# Mutating a nanobody against a Maribacter DUF4249 family protein

The target is a DUF4249 family protein from Maribacter, or possibly one domain of it.

Target sequence: MKKIYLLFLVPFLFSFQCEDEIDPLYSSEFYIQNNSSIQLIWLNVDMEEIPIESMSDQFIGVSTDKDFLVPPSKTLAFNAITLYKKERSGDLTMVYLQRPIEDNLWSFDKLSQYEGIYQLIITNASLAP

Starting nanobody, numbered sequentially along the chain: QVQLVETGGGLVQPGGSLRLSCTASGFDFDYQLVTWYRQAPGKQRELVAVIDLNTNFKNYTDSVRGRFTISRDNTKNMVYLQMNSLKPEDTAVYYCNVKRSKSWGQGTQVTVSS

The two are predicted to dock like this:
Amino acid sequence: MKKIYLLFLVPFLFSFQCEDEIDPLYSSEFYIQNNSSIQLIWLNVDMEEIPIESMSDQFIGVSTDKDFLVPPSKTLAFNAITLYKKERSGDLTMVYLQRPIEDNLWSFDKLSQYEGIYQLIITNASLAP
Amino acid sequence: QVQLVETGGGLVQPGGSLRLSCTASGFDFDYQLVTWYRQAPGKQRELVAVIDLNTNFKNYTDSVRGRFTISRDNTKNMVYLQMNSLKPEDTAVYYCNVKRSKSWGQGTQVTVSS
Repeated sequence: MKKIYLLFLVPFLFSFQCEDEIDPLYSSEFYIQNNSSIQLIWLNVDMEEIPIESMSDQFIGVSTDKDFLVPPSKTLAFNAITLYKKERSGDLTMVYLQRPIEDNLWSFDKLSQYEGIYQLIITNASLAP
Repeated sequence: QVQLVETGGGLVQPGGSLRLSCTASGFDFDYQLVTWYRQAPGKQRELVAVIDLNTNFKNYTDSVRGRFTISRDNTKNMVYLQMNSLKPEDTAVYYCNVKRSKSWGQGTQVTVSS
């Protein structure tokens, strides 16, 4: 039942409606968007090697908080971003490192007051030679 | 159309465990993300855990990290949420969803109470 309709139709109940606000819960989602021409290998905090295909994105974490949208520098999902390329030999060569995490390097898309998406956009220019 | 059915909820005491199941029918395995959400009375629905079916990468919201485990059975069209060390704050209806679909199942009630 929407509180707007109750405010217009049942005045003597309006005091209870004012006290029934939903507790907010802020949710941030984190992604790596691989806009480079090569497959990247993301090495996560658990030392898992996660491939991210060229021109695709990878979900890398989520954080919730009662007071604010958690930015990349404050999430517990990761503390660094480490990306590799796989050589023809099978060896991994590091081509990107962000440590410490820098919020201004991430794009932010606020979906609502309580939901946001942070993307780290990787292009060919982002990668080490 | 995809149909998602959540099962495994129930009443448990604090410190107890439950295993939720998400069974999908009528959909292809082209999905990348399966997500568990929960919604307690008077609160917004919150994301709990995510699994990427192509990479097997898993992640969790801070309030459940270390206590909940999302997993997939490679031989079945099922995703699980193992919930350990349950707290009264975990009481909610739990939902699974794919690709952030706006279609929701009925969910499964989890109640943690002494």

All structures and outcomes here come from computation, and none from experiment.

## T55S

What happens when T55, in the binder's CDR2, loses a methyl group to become serine? The variant is a poorer predicted binder, and the starting design remains the reference. T55 rests against target I50 and Q58, whereas the serine variant has no reliable pose. The methyl may help fill that space.

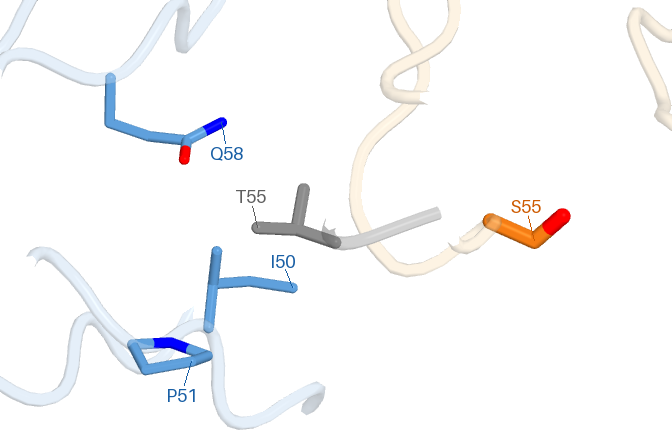
T55S laid onto the starting pose near target I50, P51 and Q58, with the old side chain gray, the new one orange and target residues blue. Only one of the repeated predictions is pictured each time, with dashes for its possible hydrogen bonds; the text counts only contacts that most of the models share.

## N54R

How does arginine fare next door, at binder position 54? Predicted binding is improved, making N54R the reference. The asparagine has no consistent partner, but arginine forms a salt bridge with target D57 and hydrogen bonds to its backbone. Length and positive charge probably bring this acidic residue within reach.

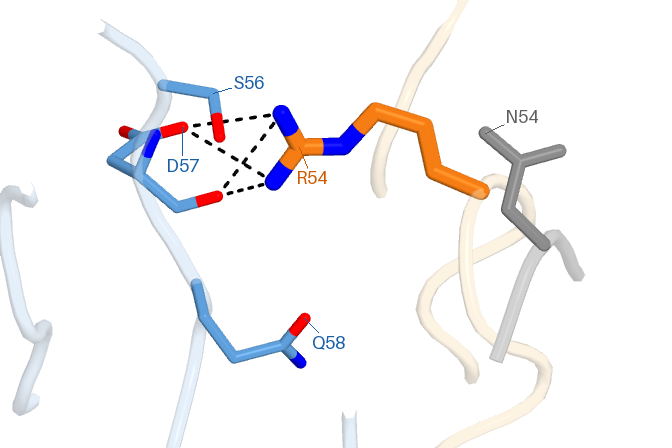
N54R beside target S56, D57 and Q58.

## Q32K/R54I/F57I

What if CDR1 gains a lysine at 32 while CDR2 takes isoleucines at 54 and 57? The predicted effect is strongly negative, so the reference stays. In the reference, binder Q32 grazes target D57, R54 pairs with it, and F57 lies against target W42, F59 and I60. The variant cannot be placed with confidence. Losing the salt bridge is a plausible cause, but the mutations cannot be judged separately.

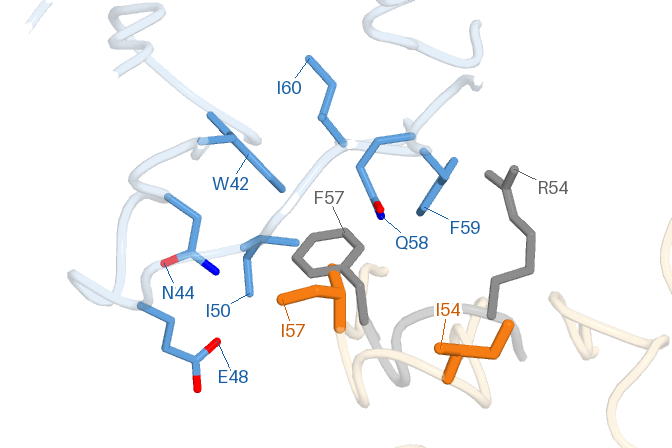
F57I and R54I, with target residues including W42, I50, Q58, F59 and I60.

## F57V

What about changing binder F57 alone, to valine? This variant outperforms the reference in silico and replaces it. Valine keeps the contact with target W42 and trades target F59 and I60 for I50. Meanwhile, K99 in the binder's CDR3 gains a salt bridge with target E29. A compact hydrophobic side chain may let the whole binder settle more comfortably.

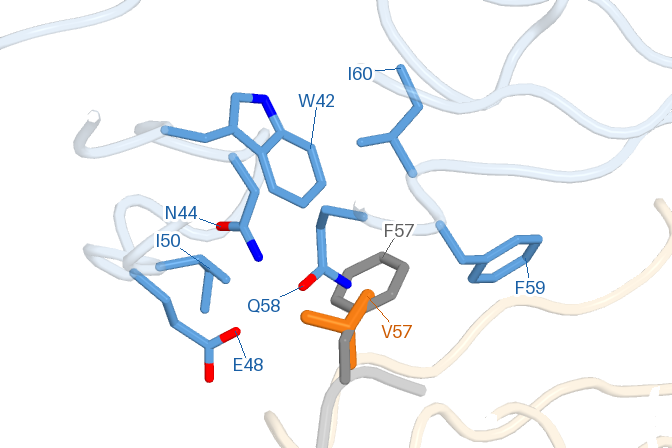
F57V among target residues including W42, I50, F59 and I60.

## R54I/V57F/K99H

Suppose the binder takes isoleucine at 54, phenylalanine again at 57 and histidine at 99? Predicted binding is sharply reduced, and the variant is dropped. It has no dependable pose. Isoleucine cannot reproduce R54's salt bridge with target D57, and mostly neutral histidine is a weak substitute for K99 beside target E29. Valine's fit against target W42 and I50 goes too, and any of these losses could matter.

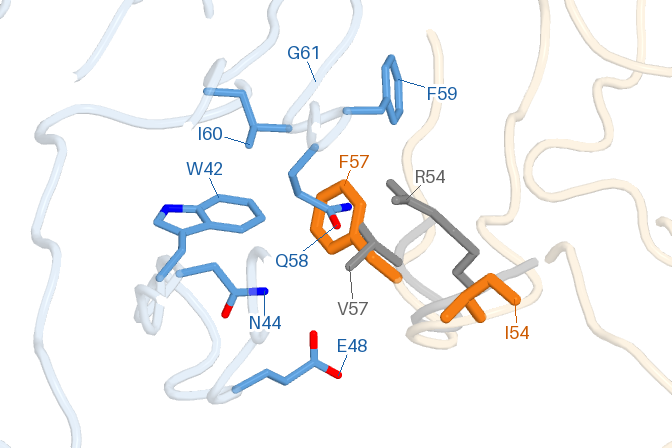
V57F and R54I, with target residues including W42, Q58, F59 and I60.

## L33D/V57L/N59Q

How does aspartate at 33 in CDR1 combine with slightly longer side chains at 57 and 59 in CDR2? The result is a much poorer predicted binder, leaving the reference in place. Beforehand, binder L33 touches target F59, V57 touches target W42 and I50, and N59 lies along target F59, G61 and V62, hydrogen bonding to the V62 backbone. Afterwards, the pose is uncertain. A negative charge against an aromatic ring may be costly, though this variant does not isolate it.

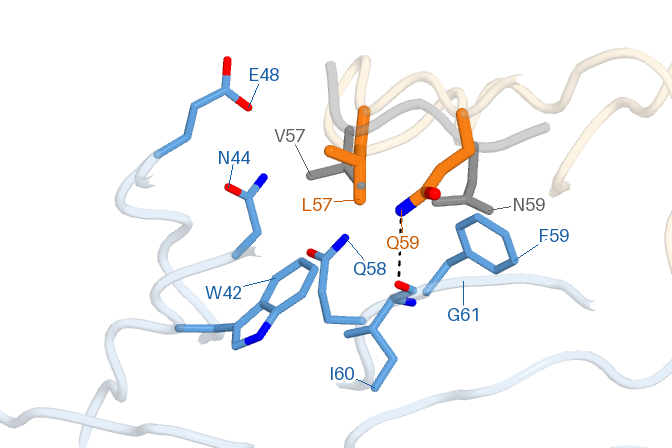
N59Q and V57L, with target residues including W42, F59, I60 and G61.

## Q32R/L33H/N59Q

And if N59Q comes instead with arginine at 32 and histidine at 33? The predicted effect is positive, and all three mutations enter the reference. Where Q32 had no stable contact, R32 meets target Y31 and forms a salt bridge with target D57. H33 keeps leucine's contact with target F59 and adds a hydrogen bond to target E29. Binder Q59 retains the bond to the target V62 backbone.

The pose also shifts. Framework Y37 takes over from binder E46 against target L25, framework R65 pairs with target D46, and binder D52 loses its hydrogen bond to target Q58. With so much moving, this comparison credits no single mutation.

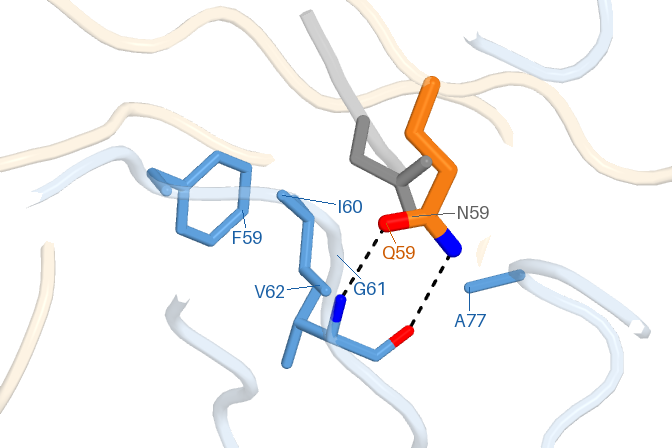
N59Q alongside target F59, I60, G61, V62 and A77.

## Q59N

What does returning binder position 59 to asparagine do? The variant underperforms badly in silico, so glutamine stays. Q59 lies on target G61 and V62 and bonds to the V62 backbone, while N59 bonds to the target I60 backbone and touches target A77. Asparagine reached V62 in earlier designs, so glutamine's extra length seems to matter specifically in the shifted pose.

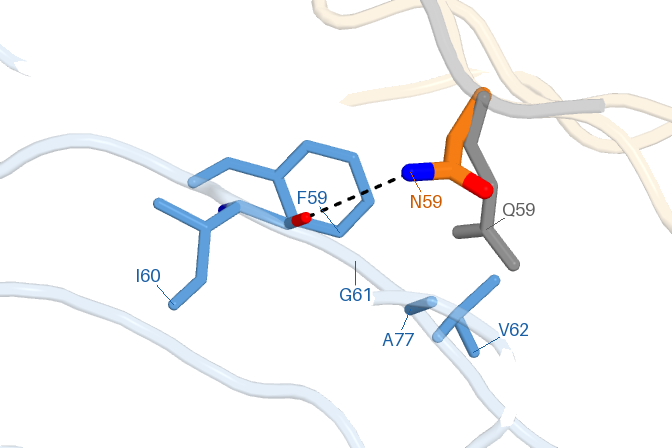
Q59N near target I60, G61, V62 and A77.

## K99R

Does it matter which positive residue sits at 99 in CDR3? Arginine gives a better predicted binder and is carried forward. Lysine by now only brushes target E29, whereas arginine lies against it, forms a salt bridge and hydrogen bonds to target Y31. Binder Q59 loses contact with target G61. Fuller contact with E29 probably helps, though packing and charge are not separated here.

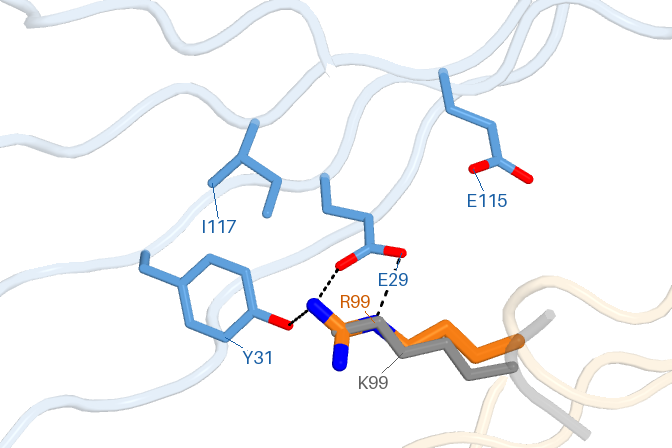
K99R with target E29, Y31, E115 and I117.

## V50S/R54V/R100S

What follows from serine at 50 and valine at 54 in CDR2, plus serine at 100 in CDR3? Predicted binding is greatly reduced, and the reference holds. Binder S50 hardly reaches target F59 and V62, which V50 covered, and V54 gives up arginine's bonds to target D57. Position 100 leaves target E115 to touch target L25 and bond to its backbone. Binder Q59 also loses packing against target V62 and A77. New contacts, including binder R32 with target F59, apparently fail to compensate.

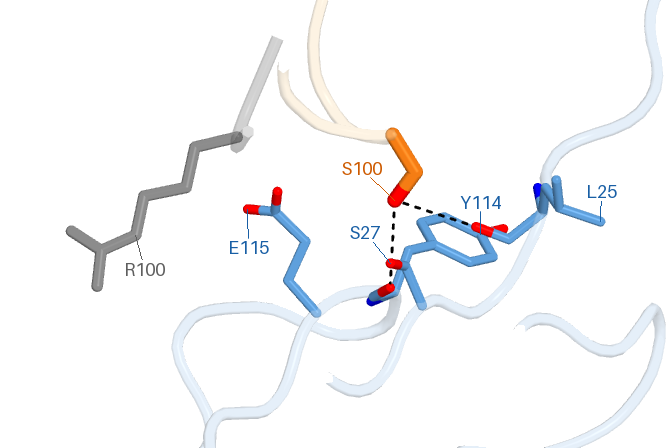
R100S, with the old binder laid onto the new pose, near target L25, S27, Y114 and E115.

## H33K/T35M/R99L

Now consider lysine at 33 and methionine at 35 in CDR1, with leucine at 99: how do they fare? The variant outperforms the reference in silico and takes its place. K33 rests on target Y31 and F59, giving up histidine's hydrogen bond to target E29. T35 only skimmed target V62, and M35 has no regular partner.

L99 still touches target E29 but lacks arginine's polar bonds, and binder R100 now supplies the salt bridge. That handover may explain why position 99 can do without a charge. Binder R32 also loses its salt bridge with target D57, so the contacts do not fully explain the gain or assign it to one mutation.

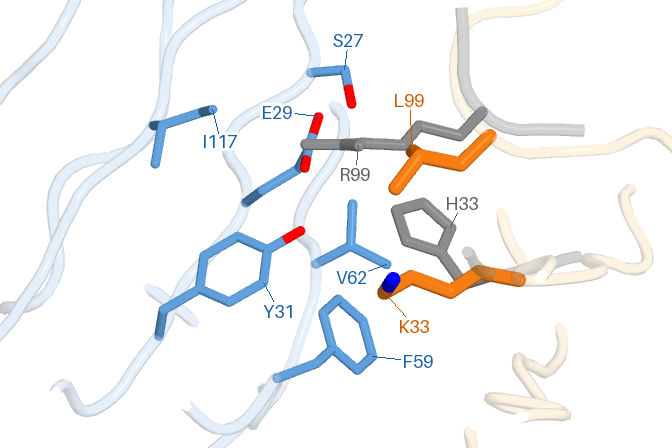
H33K and R99L, with target residues including E29, Y31 and F59.

## K102V

What is the effect of valine in place of K102 in CDR3? Predicted binding is reduced, so lysine is kept. Both residues are marginal at the interface, lysine near target E115 and valine near target E21. Elsewhere, binder K33 leaves target Y31, T55 loses a hydrogen bond to target Q58, and W104 moves from target I22 to L25. Binder Y37 gains target T64. The cost may be indirect, arising from this rearrangement.

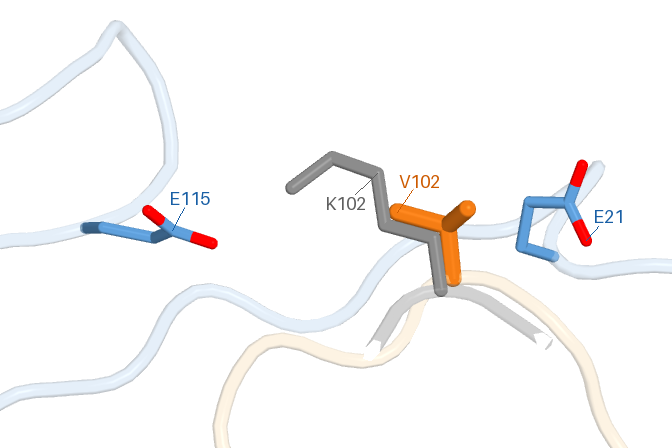
K102V near target E21 and E115.

## Q59L

How does leucine compare with glutamine at binder position 59? It makes a far poorer predicted binder and is not retained. Leucine touches target F59 and G61 instead of V62 and A77, and its side chain cannot hydrogen bond to the V62 backbone. Binder Y37, V50 and T55 also lose contacts. Together with Q59N, this suggests that the position needs both reach and a polar tip.

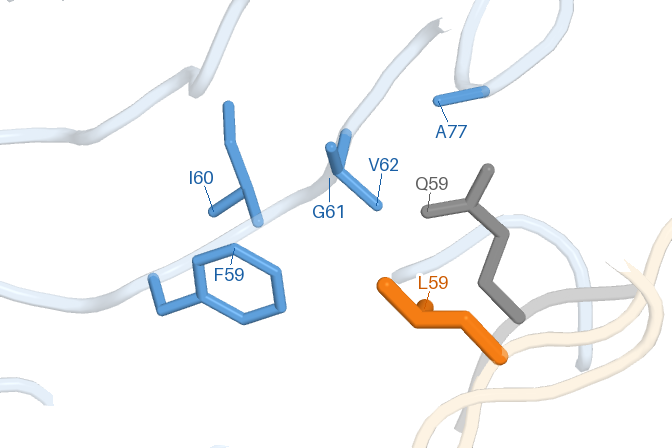
Q59L beside target F59, G61, V62 and A77.

## K58Y/Q59D/L99F

What if the binder takes aromatic residues at 58 and 99 and aspartate at 59? The predicted effect is heavily negative, and the reference is unchanged. No trustworthy pose emerges. In the reference, K58 is only loosely near target D46, L99 touches target E29, and Q59 bonds to the target V62 backbone. Aspartate lacks glutamine's length and amide, making it a likely contributor, but the aromatics may share the blame.

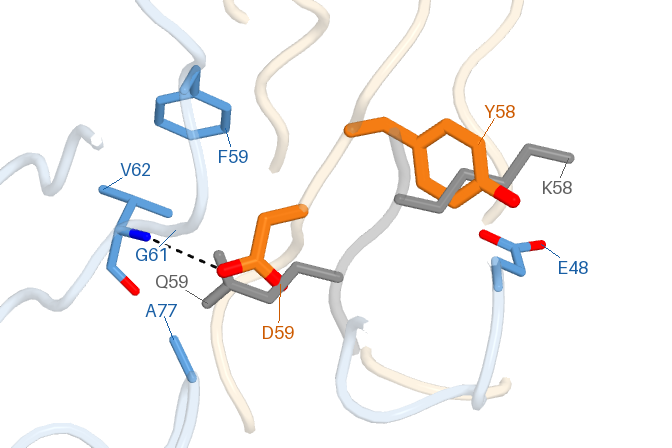
Q59D and K58Y, with target residues including G61, V62 and A77.

## V57Q

How does glutamine do at binder position 57? It underperforms in silico, so valine remains. Q57 still touches target W42 but loses target I50, and binder T55 loses its hydrogen bond to target Q58. A longer polar side chain probably fits this hydrophobic patch less well.

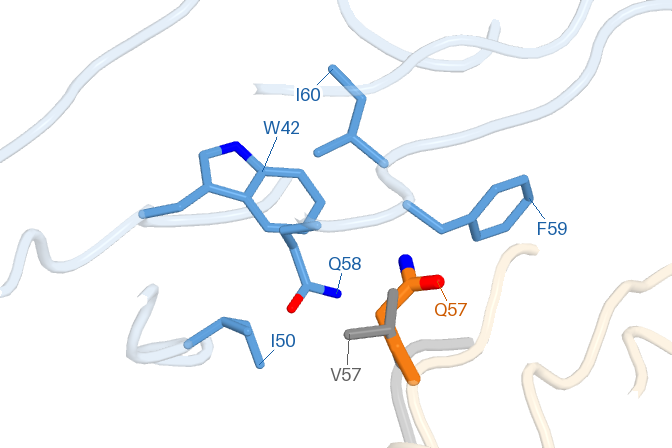
V57Q near target W42, I50 and Q58.

## What this target wants

The best design carries Q32R/L33K/T35M/N54R/F57V/N59Q/K99L. It is a much better predicted binder than the starting nanobody, with a confidently modelled interface.

Final sequence: QVQLVETGGGLVQPGGSLRLSCTASGFDFDYRKVMWYRQAPGKQRELVAVIDLRTNVKQYTDSVRGRFTISRDNTKNMVYLQMNSLKPEDTAVYYCNVLRSKSWGQGTQVTVSS

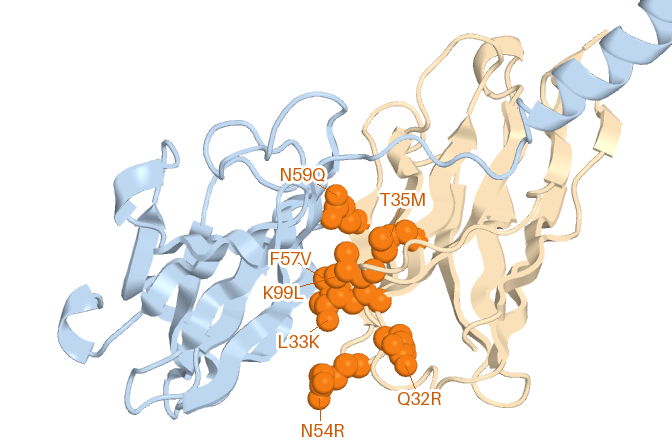
The final complex, with the target pale blue, the binder pale orange and side chains that differ from the start as orange spheres.

The predictions favor a CDR2 fitted closely to the target's strands. That means glutamine at 59 to bond with the target V62 backbone, compact hydrophobic valine at 57 against target W42 and I50, and threonine at 55 against target Q58. Binder L47, V50 and K33 together cover target V62, F59 and Y31, although their individual importance is untested.

They also favor positive charge near the target's acidic residues. Binder R100 pairs with target E29, with leucine tolerated alongside at 99, and R65 pairs with target D46. Arginine at 54 helps when introduced, though its bridge to target D57 is not among the final design's steady contacts. Framework Y37, Q44 and W104 extend the interface to target L25, K66 and I22.

The predictions disfavor asparagine or leucine at 59 in the shifted pose, phenylalanine or glutamine at 57, serine at 55 and valine at 102. Aspartate at 33 or 59, serine at 50 and hydrophobic residues at 54 also merit caution, but they appear only in combinations, so their own effects remain uncertain.